Substitutions in a nanobody directed at a cupin domain

Target, a cupin type-2 domain-containing protein from Pseudonocardiaceae: MRTTTPLISRAADGKEAVKPDGTAVRYHLFPEYEIHWNELPDGVTQQWHHHDTIEETVYVVAGRMLLHWREDGQERTEELGAGDVARLGTAPHTWENRSGDPVRFIVFKLVLDGVDKREIFRNDKQLD

Starting binder, a nanobody (VHH) of 126 residues: QVQLQESGGGLVQAGGSLTLSCAVSGLTSSIKALGWFRQAPGKEREFVAAILLRVGKTYYTDSVKGRFTISRDNAKNTVFLQMNSLKPEDTAVYYCAAYGGDDGVFLKDAGRVSYWGQGTQVTVSS

Structure prediction before any mutation:
């Protein structure tokens, strides 16, 4: 599905959805991966979940929120703020906002193929 | 089975007020939001307002903000649309809507509504 010219998915053209807990979501969907804009209101804890196949990576754009996850039968918690990144793997997890303000973050969703790609990332740039 | 019945429509002068009611029966936990759409002659149904059942958050289309208020009576499973400062362009059939699903719901998309009422006519004269 790779293109030879840029595809532009504008925020103004996207449909906005709301989750039952009040989380606002805007979807940017491509065949190979998805990018979701999220705004989680203060006072909301999302439902716990996990993914067996999808890799979720969260980038916090503004505000703060708590990541809760389960690891070896233990619940762990870390706070994330603007600029922080969490890669969720298969861990059961949830997000909680009790900061007093909305938190805004991007979710990257893709399916991993198990191949180490660091050589490609380091070497693929071609100057013109 | 979820059933929705609107009432409270009628004829009103511009600048007037009207309250629509929607009686909801058969509500299940799968229903996450209730709302209102309207359809003027020759136009598509358009989103007016919605309320999320879990958290009570409300949403409005831009043309009605500050004039319309959606609310819910939890004891009677009734949703209201208070319409103030009515304009002739508010003339339409108003439909109660119920949204199902566990994930995000596109509140403004009529195609994502799970159940509709029969509609009630609101006519605003100049």
């Amino acid at each position: 599905m790779r293109t030879t010219t840029p595809l532009i998915s504008r925020a103004a053209d996207g449909k906005e959805a709301v989750k039952p807990d009040g989380t606002a979501v805007r979807y940017h969907l491509f065949p190979e991966y998805e990018i979701h804009w999220n705004e989680l209101p203060d006072g909301v804890t999302q439902q716990w979940h996990h993914h067996d196949t999808i890799e979720e990576t969260v980038y916090v754009v503004a505000g703060r929120m708590l990541l809760h996850w389960r690891e070896d039968g233990q619940e762990r918690t870390e706070e994330l703020g603007a600029g922080d990144v969490a890669r969720l793997g298969t861990a059961p997890h949830t997000w909680e906002n009790r900061s007093g303000d909305p938190v805004r973050f991007i979710v990257f969703k893709l399916v991993l193929d198990g191949v180490d790609k660091r050589e490609i990332f380091r070497n693929d740039k071609q100057l013109d | 089975q979820v059933q929705l019945q609107e009432s409270g429509g009628g004829l009103v002068q511009a600048g007037g007020s009207l309250t629509l009611s929607c009686a909801v029966s058969g509500l299940t936990s799968s229903i996450k939001a209730l709302g209102w759409f309207r359809q003027a002659p020759g136009k598509e149904r358009e989103f007016v307002a919605a309320i999320l059942l879990r958290v009570g958050k409300t949403y409005y289309t831009d043309s009605v903000k500050g004039r319309f208020t959606i609310s819910r009576d939890n004891a009677k499973n009734t949703v209201f649309l208070q319409m103030n400062s009515l304009k002739p362009e508010d003339t339409a059939v108003y439909y109660c809507a119920a949204y199902g699903g566990d994930d995000g719901v596109f509140l403004k998309d009529a195609g994502r509504v799970s159940y509709w009422g029969q509609g009630t006519q609101v006519t605003v004269s100049s």

The site comprised target residues G14 to G22 and Y27, with K15 to K19, G22 and Y27 in strands and G14, P20 and D21 in loops. Numbering runs sequentially along each chain and follows no antibody scheme. All structures and outcomes described here are computed predictions, and none was measured experimentally.

In the starting design, the nanobody's CDR3 lay along the target strand. Binder V105 made a backbone-to-backbone hydrogen bond with target V18, F106 rested against target K15, E16, A17 and Y27, and D109 formed a salt bridge with target K15. Binder L52, Y59 and L107 gathered around target V18, while K32, R54 and V55 met the P20 and D21 loop. Each step was made on the current lead, initially this design, and compared with it. Substitutions always refer to the binder.

Step 1 combined K32->L in CDR1 with D102->M and D109->Y in CDR3. K32 had lain against target P20, D102 had grazed the same proline, and D109 had paired with target K15. Predicted binding was greatly reduced, and the variant could not be placed reliably on the target. Loss of the salt bridge was a possible cause, although the three effects could not be separated.

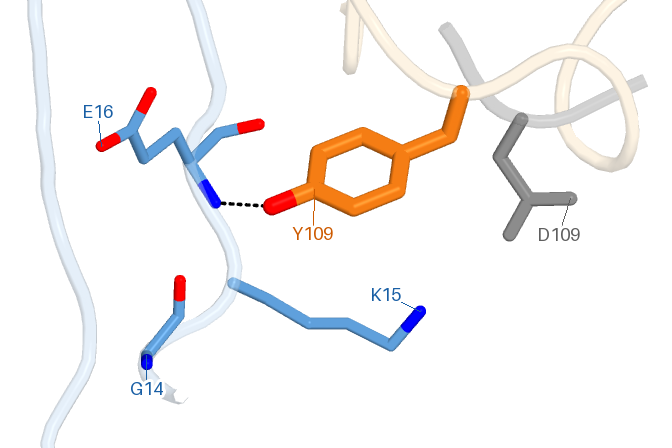
D109->Y near target G14, K15 and E16, with the old side chain in gray, the new one in orange and target residues in blue. Each close-up shows one of several predicted models, with close polar atoms joined by dashes; the text counts only contacts that most of the models share.

Step 2 introduced R54->N and Y59->I in CDR2 and L107->W in CDR3. R54 had contacted target D21, and the other two had flanked target V18. Predicted affinity was much lower, with no dependable bound arrangement. Shrinking one neighbor of V18 while enlarging another may have spoiled the fit around this small hydrophobic side chain.

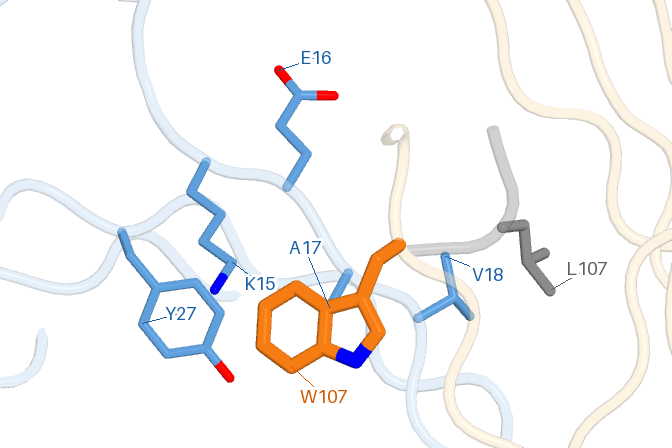
L107->W with target K15 to V18 and Y27.

Step 3 made K57->R in CDR2 and G104->E and G111->D in CDR3. K57 had brushed target G22, G104 had lightly touched target A17, V18, K19 and Y27, and G111 had no persistent contact. The set was predicted to be severely damaging, and left the complex poorly defined. A carboxylate at 104 may have been hard to accommodate so close to the strand, and replacing two glycines could also have restricted the loop.

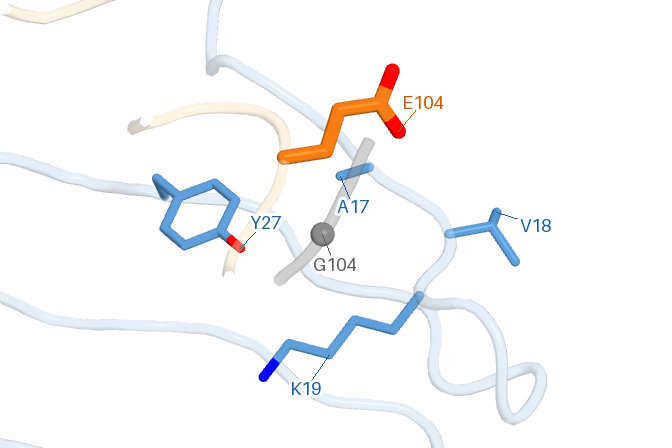
G104->E with target A17, V18, K19 and Y27.

Step 4 tested D109->Y alone, exchanging the acidic partner of target K15 for a neutral aromatic residue. Predicted binding was far weaker, and no credible complex emerged. The starting design therefore seemed to rely on the salt bridge, and this substitution would have been enough to account for step 1.

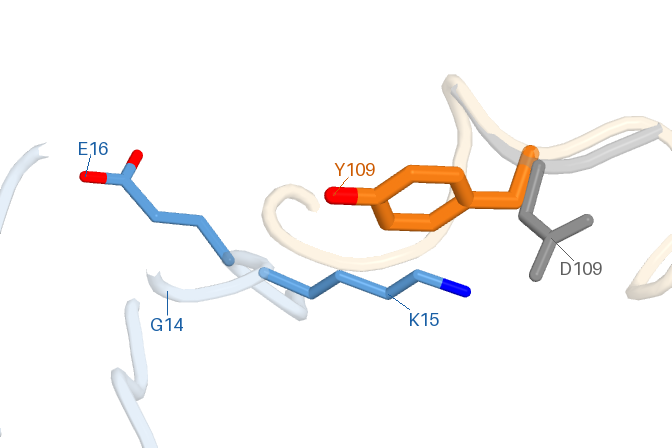
D109->Y near target G14, K15 and E16, with the variant laid onto the earlier design's pose.

In step 5, the single substitution L107->Y replaced a leucine that had sat against target V18. Predicted binding was reduced, though less sharply than in the preceding steps. The variant's position was uncertain, so contacts offered no explanation; the larger ring may have fitted poorly in the loop as it then stood.

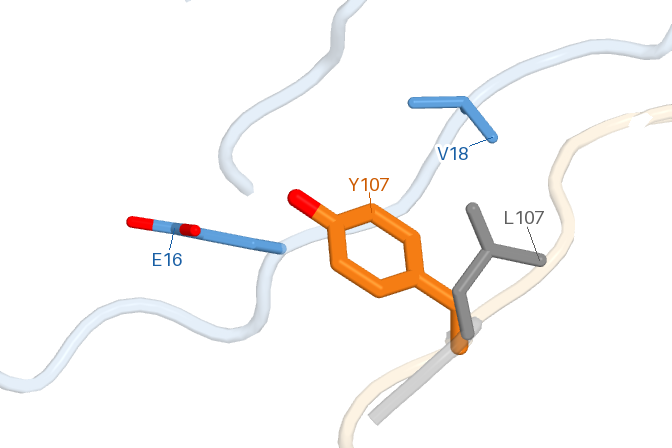
L107->Y beside target E16 and V18.

Step 6 brought together K32->G, R54->G and V55->R, at positions that had covered target P20 (K32) and D21 (R54 and V55). Predicted affinity was markedly lower, and no reliable placement was found. The two glycines presumably stripped away surface that had met the target loop, and an arginine near the acidic D21 did not appear to compensate.

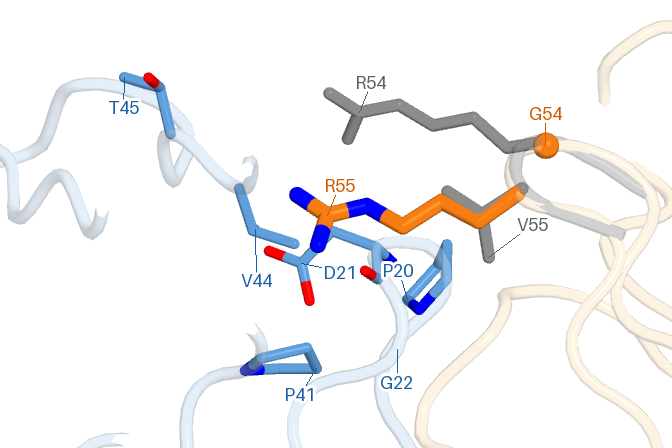
V55->R and R54->G with target P20, D21, G22, P41, V44 and T45, the variant laid onto the earlier design's pose.

Step 7 applied D109->Q alone to the residue that bridged to target K15. This was predicted to be highly damaging, again without a well-defined complex. Glutamine can form hydrogen bonds but has no charge, so together with step 4 the result suggested that the starting design needed the ion pair. None of the substitutions up to this point was kept.

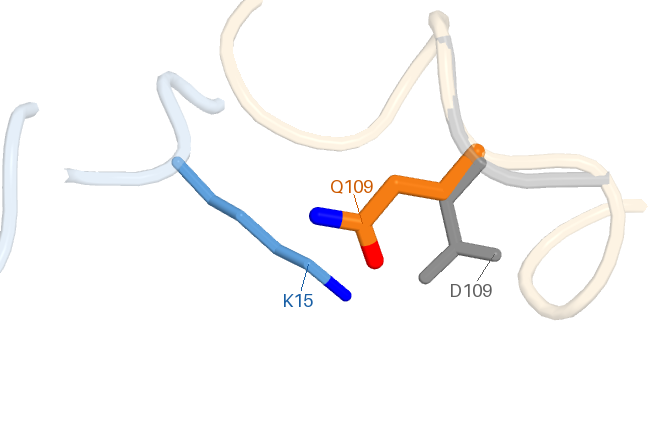
D109->Q beside target K15, with the variant laid onto the earlier design's pose.

Step 8 combined K32->L, G104->V and L107->Y. K32 had contacted target P20, G104 had only skimmed the strand and Y27, and L107 had contacted target V18. Predicted binding was improved, and this variant became the current lead. L32 and Y107 retained the partners of the residues they replaced, while V104 now rested on target A17 and K19. Elsewhere, binder K108 gained a salt bridge with target E16, and F106 lost its contact with that glutamate.

Leucine suits the nonpolar ring of a proline, and valine can cover an alanine methyl group and the aliphatic stem of a lysine, so added hydrophobic contact was a plausible reason. No single substitution could be credited. Because L107->Y alone had weakened predicted binding, its effect was either altered or outweighed by the other two.

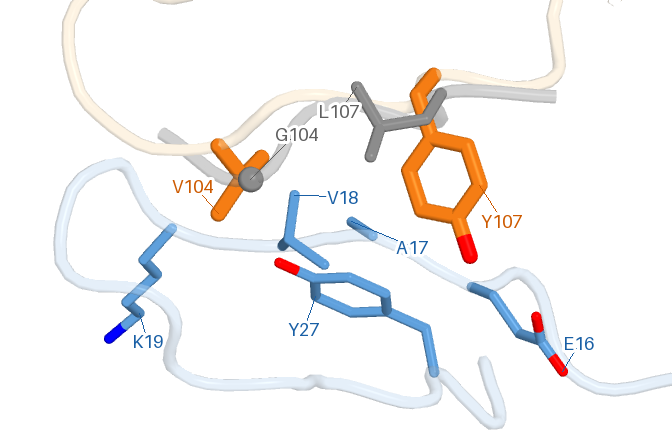
G104->V and L107->Y with target E16 to K19 and Y27.

Step 9 paired D109->Y with S114->D, both in CDR3. In the current lead, D109 made only marginal contact with target K15, and S114 had no lasting contact. Predicted binding was stronger, and both substitutions were carried forward. Y109 lay against target K15 and E16 and hydrogen-bonded to the E16 backbone, whereas D114 stayed clear of the target.

The contrast with step 4 suggested that context mattered. There, tyrosine had displaced a salt bridge; here that bridge had already faded, and binder K108 supplied another. The new contacts pointed to Y109, although a contribution from D114 could not be excluded.

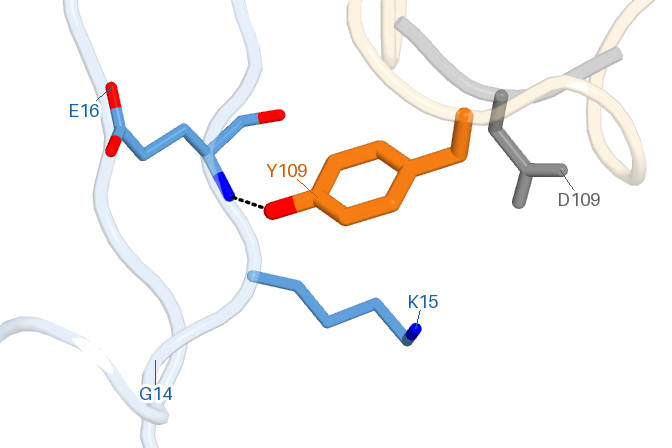
D109->Y with target G14, K15 and E16.

Step 10 made the single substitution F106->L, at the ring that spanned target K15, A17 and Y27. Predicted affinity was far lower, and the variant had no convincing position on the target. Leucine is also hydrophobic, so the loss suggested that the size and flat face of phenylalanine were important on this patch.

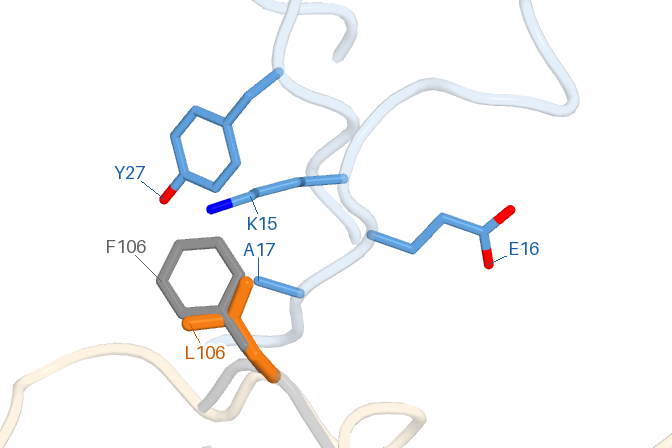
F106->L with target K15, E16, A17 and Y27.

Step 11 combined V55->P, V104->I and F106->L. V55 had touched target D21, V104 had covered target A17 and K19, and F106 had spanned target K15, A17 and Y27. Predicted binding was strongly reduced, and the bound arrangement was unresolved. F106->L alone had done as much, so little could be learned about the other two, except that they did not rescue it.

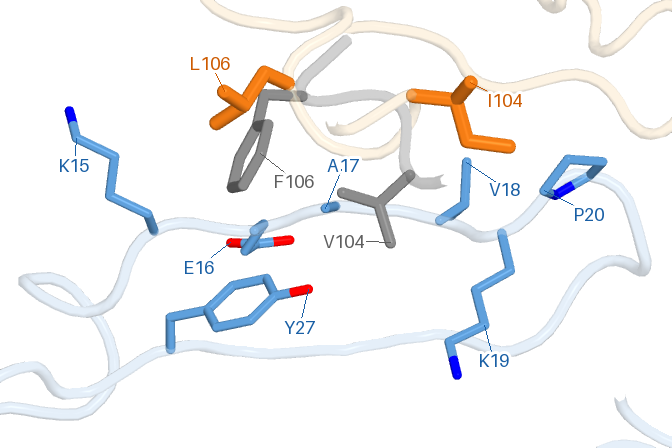
F106->L and V104->I with target K15 to P20 and Y27, the variant laid onto the earlier design's pose.

Step 12 introduced L32->I, V105->N and Y107->H. L32 had rested on target P20, V105 had made the backbone hydrogen bond with target V18, and Y107 had leaned on that same valine. The combination was predicted to be very damaging and gave no trustworthy complex. Asparagine retains the backbone groups needed for the bond, but it favors an extended strand less than valine does. More polar side chains at 105 and 107 may also have suited V18 poorly.

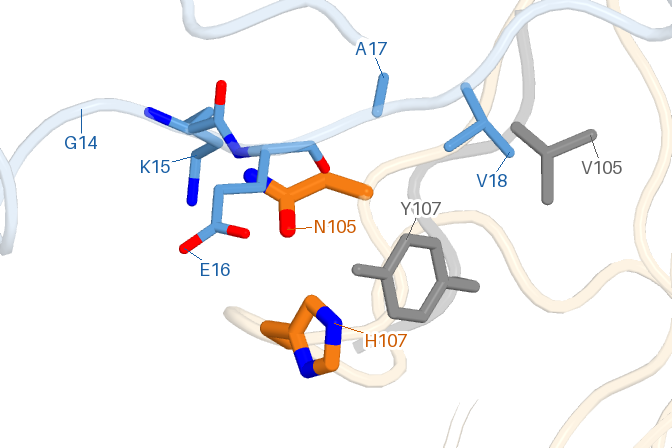
V105->N and Y107->H with target G14 to V18, the variant laid onto the earlier design's pose.

Step 13 tested F106->I alone, placing a beta-branched side chain where the ring had met target K15, A17 and Y27. Predicted binding was much weaker, with no secure placement. Isoleucine thus fared like leucine, supporting the inference that hydrophobicity alone could not replace the aromatic ring.

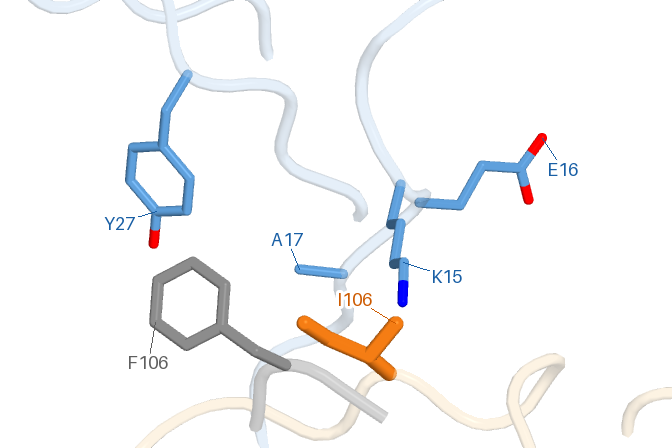
F106->I with target K15, E16, A17 and Y27.

Step 14 made L32->Y, F106->L and Y109->F. L32 had contacted target P20, F106 had covered target K15, A17 and Y27, and Y109 had lain on target K15 and E16, hydrogen-bonding to the latter's backbone. Predicted affinity was considerably lower, and the complex could not be modelled with confidence. F106->L was again a sufficient explanation, which left the value of the Y109 hydroxyl and the room available at 32 undetermined.

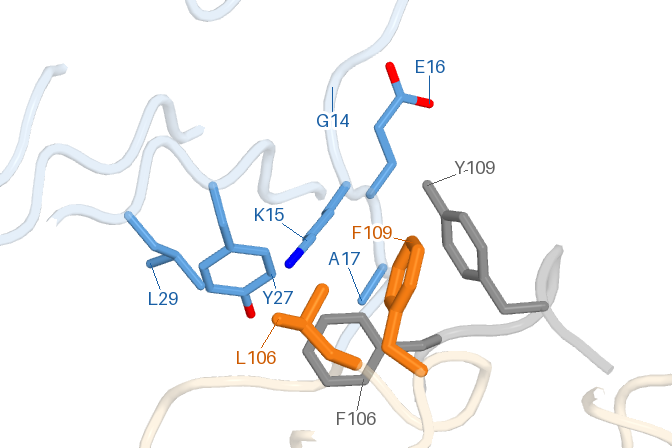
F106->L and Y109->F with target G14 to A17, Y27 and L29.

Step 15 combined R54->E with the reversion Y109->D. R54 by then lay against target P20, and Y109 held its contacts with target K15 and E16. Predicted binding was reduced, and the current lead was retained. E54 still touched P20, but D109 made no stable contact and did not recover the original salt bridge. This agreed with a useful role for Y109, although a negative charge at 54, near target D21, might also have contributed.

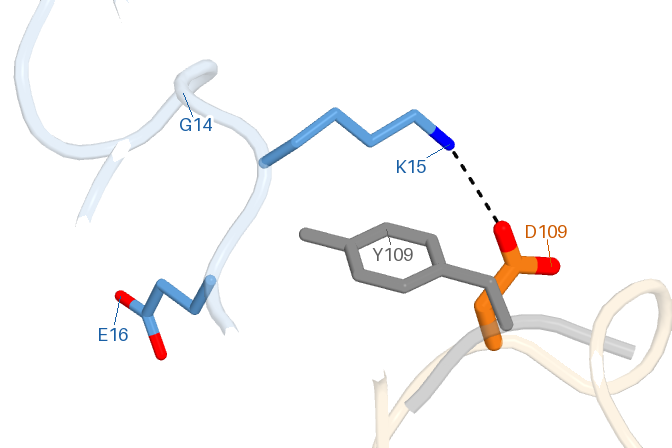
Y109->D near target G14, K15 and E16.

Step 16 made the single substitution G101->K, at a CDR3 position with no sustained target contact. The change was predicted to be advantageous and was kept. K101 made no sustained contact either, so the interface did not explain the gain. An effect on loop conformation or overall charge was possible, but remained conjecture.

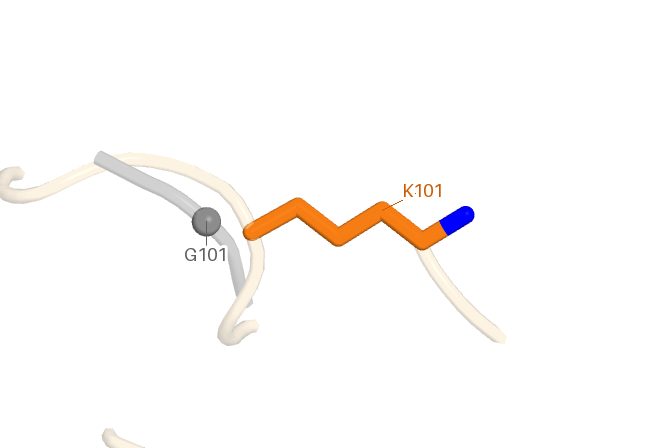
G101->K, with no target residue close enough to be drawn.

The step 16 variant was the best design overall, carrying K32->L, G101->K, G104->V, L107->Y, D109->Y and S114->D. Its predicted binding was far stronger than that of the starting design, and its interface was modelled with moderate confidence. In that model, binder Y107 also hydrogen-bonded to target E16, and V105 added packing against target V18 to its backbone bond.

Final sequence: QVQLQESGGGLVQAGGSLTLSCAVSGLTSSILALGWFRQAPGKEREFVAAILLRVGKTYYTDSVKGRFTISRDNAKNTVFLQMNSLKPEDTAVYYCAAYGKDDVVFYKYAGRVDYWGQGTQVTVSS

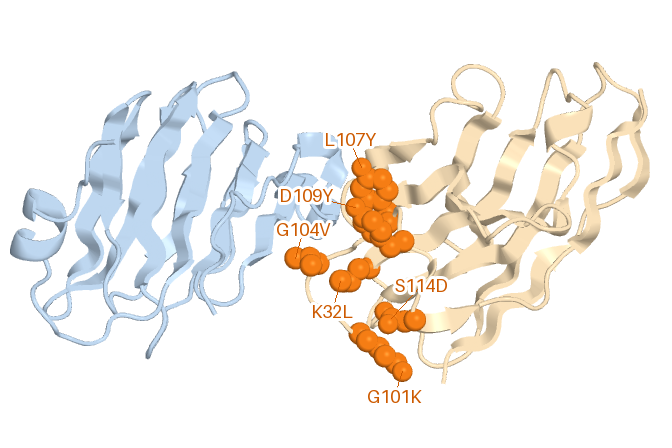
The whole final complex, with the target in pale blue, the binder in pale orange and side chains that differ from the start as orange spheres.

Taken together, the predictions favored a binder whose CDR3 followed the target strand from K15 to K19, held by the backbone bond from V105 to target V18. The clearest side-chain preference was for phenylalanine at binder position 106, against target K15, A17 and Y27. The best model also had a small hydrophobic residue at 104 over target A17 and K19, leucine at 32 on target P20, and L52, Y59, V105 and Y107 around target V18, with R54 and V55 covering the P20 and D21 loop. Target E16 was engaged by a positive charge at 108 and by tyrosines at 107 and 109. Most of these preferences rested on modelled contacts or combined substitutions, while lysine at 101 was favored on its own without touching the target.

The predictions argued against leucine or isoleucine at 106 and, less certainly, against an acidic residue at 104, more polar residues around target V18, and glycines facing the target loop. Position 109 depended on its surroundings: aspartate was favored while it formed the salt bridge with target K15, and tyrosine only in a design where that bridge had faded and binder K108 had paired with target E16.